A tryptophan, flanked by arginine and proline in a loop, is the landmark of this site on an AlpA family transcriptional regulator from Ruegeria. Beside it runs a helix that ends in an acidic tail. The binder is an antibody Fv. Every structure and effect on binding here is a computed prediction, not a measurement.

Target: MLAHKKYLSKKYLSGTQTLEVCPISKSTRDRLIKDGRWPKPIKIGSRSFWLADEVDTAMQAFADARED

Starting binder: VH: EVQLVESGGGLVQPGGSLRLSCAASGFRISTFVMNWVRQAPGKGLEWVGQIETPFKGGTTHYAESVKGRFTISRDDSKNSLYLQMNSLKTEDTAVYYCARFNLERGSILYWGQGTTVTVSS VL: DIVMTQTPLSLSVTPGQPASISCKSSQSLLDDDGRNLLNWVLQKPGQSPQRLIYEASNRSSGVPDRFSGSGSGTDFTLKISRVEAEDVGVYYCMQARGLPTFGQGTKLEIK

Backbone model:
């Protein structure tokens, strides 16, 4: 259960949550990060998080390029 | 429909400055690597520089012939790419193209019509 | 910088005959996934450049199948099986394995 969401200016997503939002394989996401087509994770210790706004931006680029 | 429209070309004296613009439509400029490519009269294509996506820090890279004199920037709110050219030389005379690279594999699919810069006394 | 060398620099071809253009790079254009980051671009007279081939061998949409690209690593070839009048222009190879660079161009003319 997420609590006190109104105190955060940005949503963070876990690695699993990014794959729920954009259903690609983990290996595909990791390749896209390497290619600069997906945001890099924010590292806190061993854990990785993504900014939801940046994930949305990356997904919009795929839509923009659908006719390429 | 993807379109790139360059503007801002013209006649300028050696040592002068000029700012080129490229208005993009049909895609969001902020998520693609954008490039400037030029072509001197009667000559081949020469890559001038690029600006990487924000996911790679928005880093700019330049051909050695223009490094230190040219600056690439983008304005996401205006969906536009810019080339600031300072300390212009006669050898900078060219048609300047705005070009979108595909992010994943570095190919150019879309080119603008070009804008002409003439550096002459 | 990766240097791209095209041969020939000029080519005069009778309509219906084949044409072949070579492009050699000073370094391998293979990326970590084994793809060749080599493009072929055509600039027809009075026009902006247009992409013909990407990743060495893939034709762009709308490019006739008489155009084919081949090669790997440092040696690449563009072939036109039967040259037509509309094929006139300057052909460039361009690499994007590193910071982009173009070959010198090959001018194709009809005899």
């Amino acid at each position: 259960m997420l609590a006190h969401k109104k105190y955060l200016s940005k949503k963070y997503l876990s690695g699993t949550q990014t794959l729920e939002v954009c259903p690609i394989s983990k290996s595909t996401r990791d390749r896209l990060i390497k290619d600069g087509r997906w945001p890099k994770p924010i590292k806190i210790g061993s854990r990785s998080f993504w900014l939801a706004d940046e994930v949305d931006t990356a997904m919009q680029a795929f839509a923009d390029a659908r006719e390429d | 429909e993807v379109q790139l429209v360059e503007s801002g070309g013209g006649l300028v004296q050696p040592g002068g400055s000029l700012r080129l613009s490229c208005a993009a439509s049909g895609f969001r400029i902020s998520t693609f690597v954008m490039n400037w490519v030029r072509q001197a009269p009667g000559k081949g294509l020469e890559w001038v520089g690029q600006i990487e996506t924000p996911f790679k820090g928005g880093t700019t890279h330049y051909a050695e012939s223009v490094k230190g004199r040219f600056t690439i920037s983008r304005d996401d709110s205006k969906n536009s790419l810019y080339l600031q050219m300072n300390s212009l030389k006669t050898e900078d005379t060219a048609v300047y193209y705005c070009a979108r690279f595909n992010l994943e594999r570095g190919s150019i699919l879309y080119w603008g019509q070009g804008t002409t810069v003439t550096v002459s006394s | 910088d990766i240097v791209m060398t095209q041969t020939p620099l000029s080519l005069s071809v009778t309509p219906g005959q084949p044409a072949s253009i070579s492009c050699k790079s000073s370094q391998s254009l293979l990326d970590d996934d084994g793809r060749n980051l080599l493009n072929w671009v055509l600039q027809k007279p009075g026009q902006s450049p247009q992409r013909l081939i990407y990743e060495a061998s893939n034709r762009s949409s709308g490019v006739p199948d008489r155009f084919s690209g081949s090669g790997s690593g440092t040696d690449f070839t563009l072939k036109i099986s039967r040259v037509e009048a509309e094929d006139v222009g300057v052909y460039y190879c361009m690499q994007a394995r590193g910071l982009p660079t173009f070959g010198q161009g090959t001018k194709l003319e009809i005899k």

Numbering runs sequentially along each chain, without an antibody scheme. Binder residues are marked heavy or light; all others belong to the target.

At the start, heavy Phe55 in CDR-H2 lies against the loop from Gly36 to Pro39, which includes Trp38, and against the helix. CDR-H1 follows that helix, while CDR-H3 reaches Arg37 and the terminal Asp68. Each candidate is built on and compared with the baseline, the best design so far.

## Candidate 1

Carrying heavy L109G/light D32S, the antibody is predicted to be a weaker binder than the starting design. Heavy Leu109 in CDR-H3 rests against Asp68, whereas light Asp32 has no steady partner. The mutant cannot be placed reliably on the target. Glycine may loosen CDR-H3, though either mutation could be responsible.

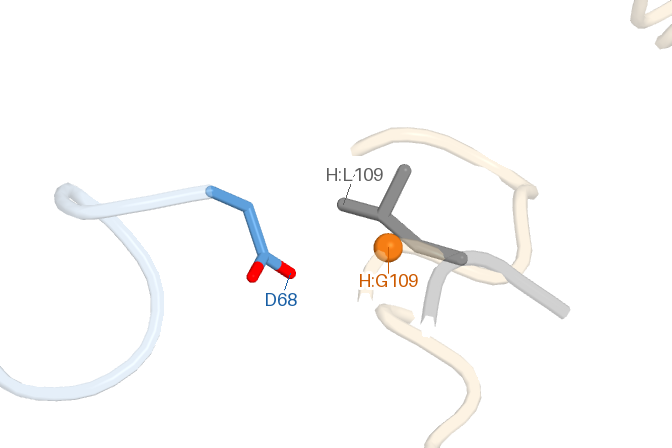
Heavy L109G near Asp68, with the old side chain in gray, the new in orange and target residues in blue. Only one of the repeated predictions is pictured each time, with dashes for its possible hydrogen bonds; the discussion ignores those that don't recur across predictions.

## Candidate 2

Following heavy E52Q/G106R, the binder is expected to bind more tightly. Neither position touches the target steadily, before or after, but CDR-H3 rearranges its contacts. Heavy Arg100 trades its Asp68 salt bridge for a hydrogen bond to the Asp64 backbone, and heavy Asn102 and heavy Arg105 engage Glu67. Heavy Glu104 stops packing against Arg37, as does heavy Leu109 against Asp68. Both mutations make the binder more positive, which may suit this acidic site. Both enter the baseline.

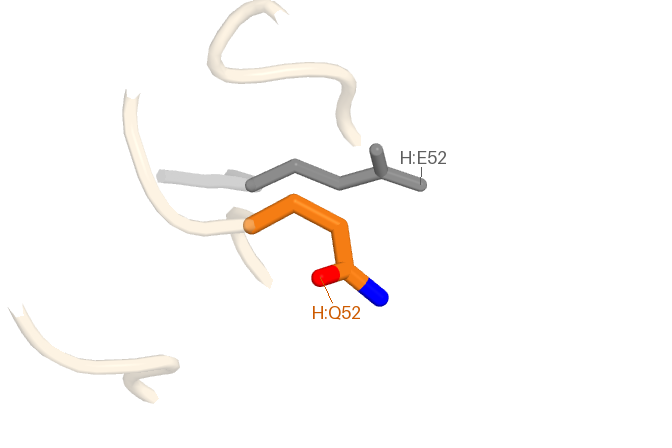
Heavy E52Q, with no target residue near enough to draw.

## Candidate 3

With heavy R28T/heavy R105K/light G98S in place, the binder roughly matches the baseline in predicted binding, and the mutations are not kept. Heavy Lys105 preserves the salt bridge to Glu67 without arginine's packing, suggesting that charge is the useful feature. Heavy Thr28 only grazes Asp64, where arginine leaned on Gln60, and heavy Thr31 loses Ala61. Light residue 98 stays uninvolved.

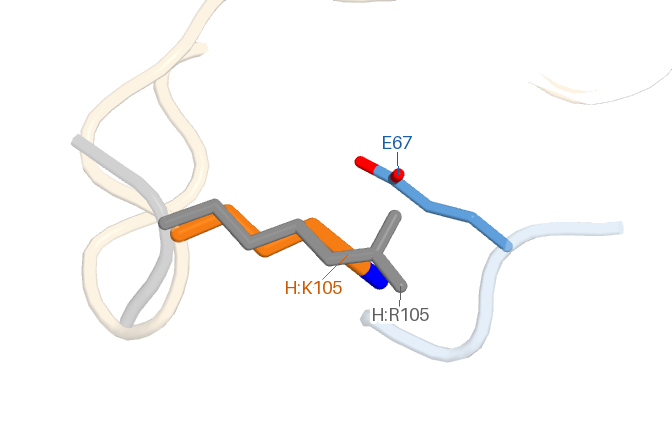
Heavy R105K beside Glu67.

## Candidate 4

After heavy G26H/heavy L103R/light S61Y, the modelled binder holds on far more loosely than the baseline. Beforehand, heavy Leu103 lies against Arg37, light Ser61 meets Asp68, and heavy Gly26 has no stable contact; afterwards, no reliable complex emerges. Arginine facing Arg37 could be repelled, and tyrosine could crowd the tail, but these possibilities cannot be separated.

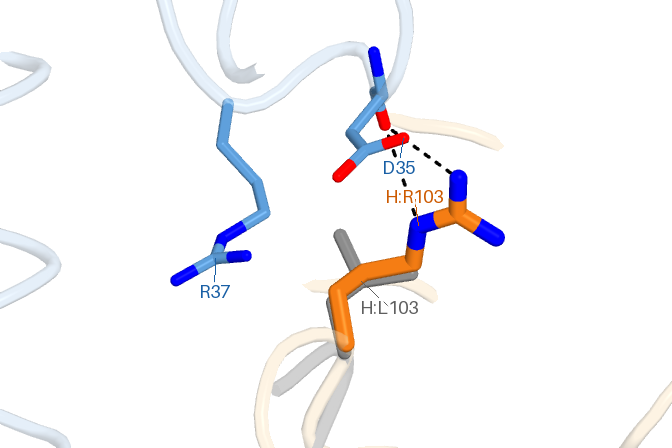
Heavy L103R near Asp35 and Arg37.

## Candidate 5

Carrying heavy L109P/light G98S/light L99F, the binder is predicted to be little different, so the baseline stands. Heavy residue 109 shifts from Glu67 to Asp68, and heavy Arg100 and heavy Asn102 also switch to Asp68. Heavy Phe32 takes over Ala61 from heavy Thr31, while neither light position engages the target. The tail seems to allow alternative arrangements of similar value.

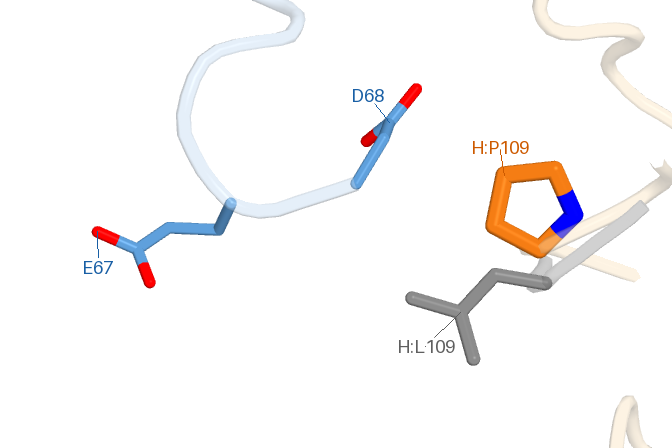
Heavy L109P with Glu67 and Asp68.

## Candidate 6

Following heavy F32V/R105N, the binder is expected to bind less tightly. Valine loses the hold that heavy Phe32 has on Asp64 and Ala65, and neutral heavy Asn105 merely brushes Glu67, with no salt bridge. A new hydrogen bond from heavy Tyr110 to the Asp68 backbone apparently cannot compensate. Either shortened side chain could explain the decline.

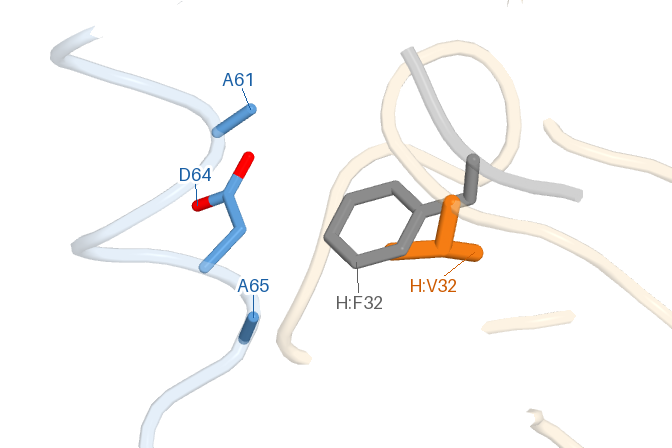
Heavy F32V near Ala61, Asp64 and Ala65.

## Candidate 7

With heavy F55L/heavy K56L/light S61P in place, the binder falls far short of the baseline in the prediction, and its position becomes uncertain. All of these residues normally touch the target: heavy Phe55 around Trp38, heavy Lys56 at Asp35 and Gly36, and light Ser61 at Asp68. Leucine offers neither a broad aromatic face nor a positive charge, and either absence might matter, as might the proline.

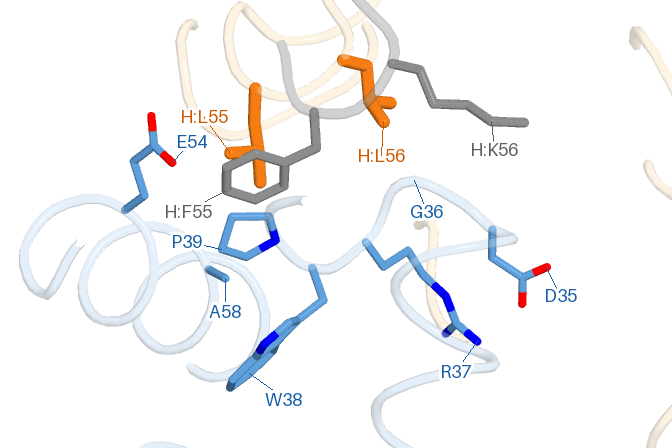
Heavy F55L/K56L with the Asp35 to Pro39 stretch, Glu54 and Ala58.

## Candidate 8

After heavy F27V/R28K/F55E, the computed grip is far looser than the baseline's. Heavy Phe27 and heavy Arg28 ordinarily meet Asp64 and Gln60, but the mutant has no dependable placement. A plausible culprit is heavy Glu55, which would bury a negative charge close to the target's Glu54, although the CDR-H1 mutations may contribute.

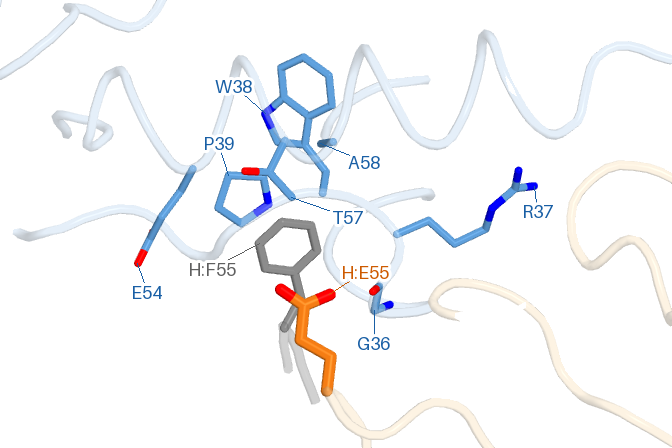
Heavy F55E with Gly36 to Pro39, Glu54, Thr57 and Ala58.

## Candidate 9

Carrying heavy T31L/F32W, the antibody is predicted to be a much weaker binder. Locally little looks amiss: leucine keeps Ala61 and adds Thr57, and tryptophan keeps Asp64 and Ala65. However, heavy Phe27 and heavy Arg100 lose their Asp64 contacts, and CDR-H3 turns toward Asp68. The extra bulk may change how the helix seats, though the contacts do not fully explain so large a drop.

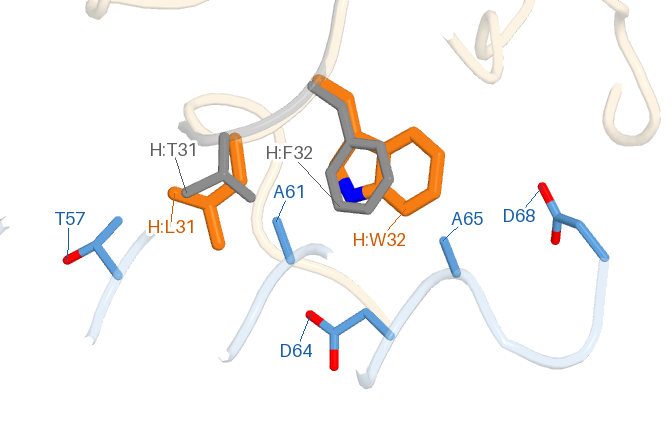
Heavy T31L/F32W with Thr57, Ala61, Asp64, Ala65 and Asp68.

## Candidate 10

Following heavy K56L/L109G, the binder is expected to bind far less tightly. The original side chains meet Asp35 and Gly36 on one side of the site and Glu67 on the other; without them, no convincing complex forms. Each mutation has already appeared in a weaker candidate, so both the lost charge and the added flexibility remain suspects.

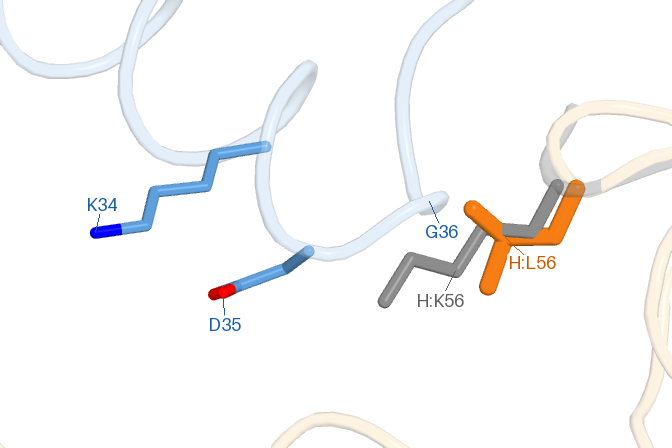
Heavy K56L near Lys34, Asp35 and Gly36.

## Candidate 11

With heavy K56T/heavy R105N/light S61R in place, the modelled binder greatly underperforms the baseline and finds no clear seat. Positive side chains disappear from beside Asp35 and Glu67, while a bulky one replaces serine at Asp68. That new arginine brings no rescue, which suggests that the placement of a charge matters.

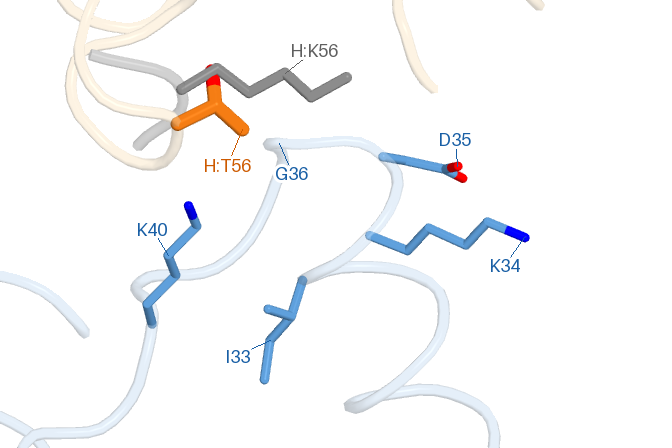
Heavy K56T with Ile33 to Gly36 and Lys40.

## Candidate 12

After heavy F55P/L109I, the binder is predicted to hold on far more loosely, and its new contacts cannot be trusted. Isoleucine is a mild change beside Glu67, at a position that has tolerated proline. Suspicion therefore falls on heavy Pro55, which removes the aromatic ring from the Trp38 loop and constrains the CDR-H2 backbone.

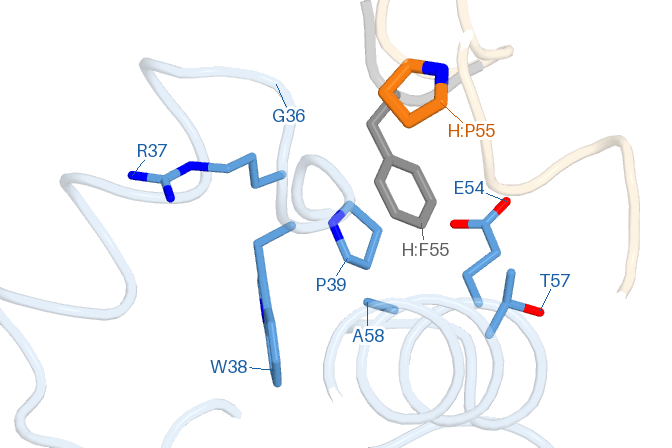
Heavy F55P with Gly36 to Pro39, Glu54, Thr57 and Ala58.

## Candidate 13

Carrying heavy R28T/light L30V, the binder is computed to be about as strong as the baseline, which is retained. Heavy residue 28 again exchanges Gln60 for a glancing touch on Asp64, and light residue 30 has no lasting contact in either form. The arginine's contact with Gln60 appears dispensable.

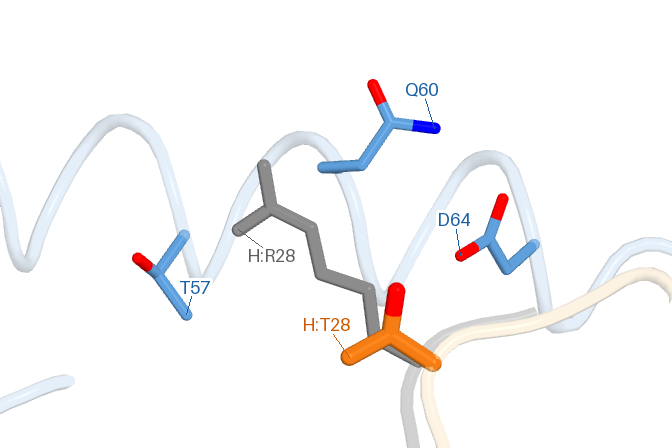
Heavy R28T near Thr57, Gln60 and Asp64.

## Candidate 14

Following heavy R28T/heavy P54I/light P100L, the binder is expected to bind far more tightly. Heavy Thr28 gives up Gln60 and hydrogen-bonds to Asp64 through its own backbone. Heavy Ile54 just reaches Thr57, where proline had no steady contact, and heavy Lys56 leaves Asp35. Light residue 100 remains outside the interface.

Since heavy R28T brings no gain in candidates 3 and 13, replacing one or both prolines probably matters, perhaps by letting the loops settle differently. The modest contact changes alone do not explain the size of the gain. All three mutations enter the baseline.

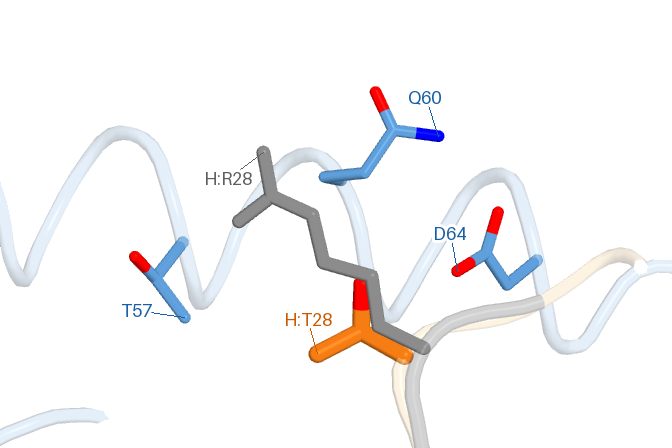
Heavy R28T in this candidate, with Thr57, Gln60 and Asp64.

## Candidate 15

With heavy L109A/light A96S in place, predicted binding roughly matches the new baseline, which stays. Alanine only skims Glu67, where leucine packed, and light residue 96 remains uninvolved. Heavy Arg106 gains a salt bridge to Asp35, while heavy Asn102 loses its bond to the Ala65 backbone and heavy Arg105 its bridge to Asp68. Bulk at heavy position 109 seems optional, so any penalty from glycine may come from flexibility.

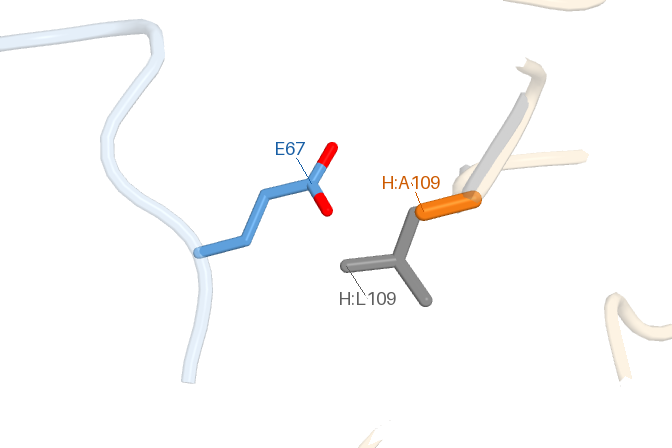
Heavy L109A beside Glu67.

## Candidate 16

After heavy T31G/E104D, the modelled binder holds on more loosely than the baseline. Glycine retains little of threonine's contact with Ala61, while heavy Asp104 preserves the salt bridge to Arg37. Lost packing on the helix is the more visible explanation, though the shorter acid could also strain CDR-H3.

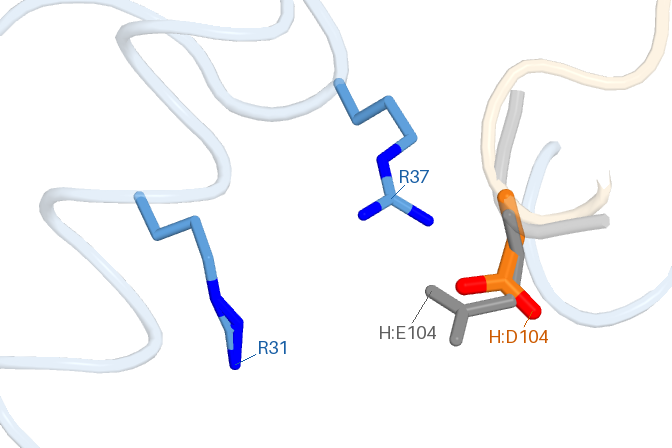
Heavy E104D with the target's Arg31 and Arg37.

## Candidate 17

Carrying heavy G26H/F55M/R100F, the antibody is predicted to be a far weaker binder, with no well-defined position on the target. Flexible methionine replaces the flat ring against the Trp38 loop, and phenylalanine cannot reproduce arginine's hydrogen bond to the Asp64 backbone. Histidine adds bulk where heavy Gly26 grazes Asp64. Any of these could contribute.

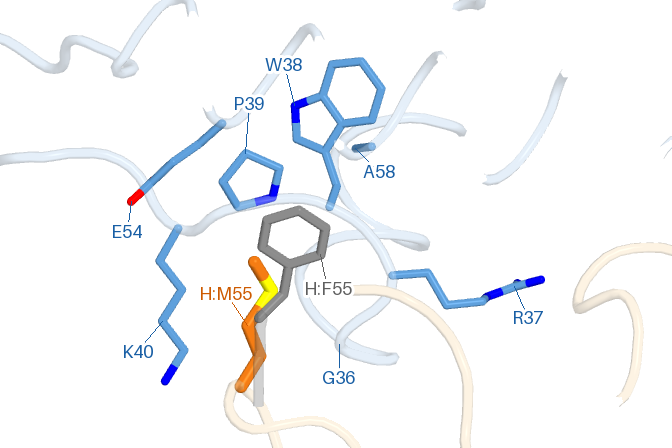
Heavy F55M with Gly36 to Lys40, Glu54 and Ala58.

## What the target wants

The best design overall is candidate 14, which carries heavy R28T/E52Q/P54I/G106R and light P100L. It has a confidently modelled interface and is predicted to bind far better than the start.

Final binder: VH: EVQLVESGGGLVQPGGSLRLSCAASGFTISTFVMNWVRQAPGKGLEWVGQIQTIFKGGTTHYAESVKGRFTISRDDSKNSLYLQMNSLKTEDTAVYYCARFNLERRSILYWGQGTTVTVSS VL: DIVMTQTPLSLSVTPGQPASISCKSSQSLLDDDGRNLLNWVLQKPGQSPQRLIYEASNRSSGVPDRFSGSGSGTDFTLKISRVEAEDVGVYYCMQARGLLTFGQGTKLEIK

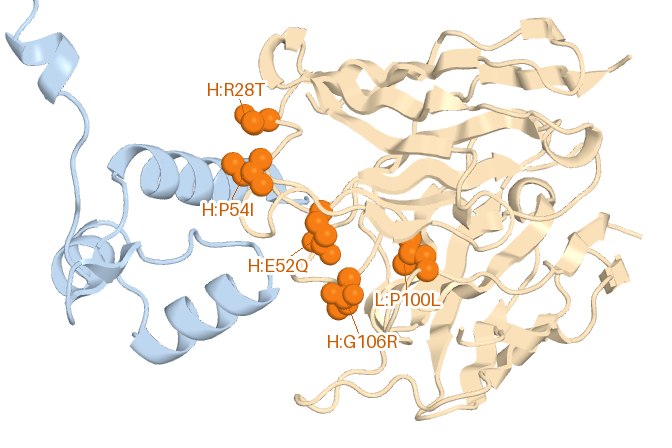
The final complex, with the target in pale blue, the binder in pale orange and side chains that differ from the start as orange spheres.

At the Trp38 loop, the predictions favor an aromatic ring at heavy position 55, flanked by heavy Lys56 and by heavy Thr53, which bonds to the Gly36 backbone. Every candidate replacing that phenylalanine or lysine fares far worse, although none changes it alone. Arg37 is met by both a hydrophobic side chain, heavy Leu103, and an acid, heavy Glu104.

Along the helix, they favor a close fit: heavy Thr31 on Ala61, with heavy Phe27 and heavy Phe32 around Asp64, secured by hydrogen bonds from heavy Thr28 and heavy Arg100. The acidic tail suits positive charge and hydrogen-bond donors, supplied by heavy Arg105, heavy Asn102 and light Arg51. Lysine appears acceptable at heavy position 105, as do alanine and proline at heavy position 109.

With the caution that mutations always come in groups here, the predictions argue against shrinking or enlarging heavy residues 31 and 32, neutralizing heavy residue 105, facing Arg37 with arginine, placing glycine at heavy position 109, or replacing light Ser61. They favor keeping the main contact residues and varying their neighbors, where added positive charge and the removal of prolines accompany the predicted gains.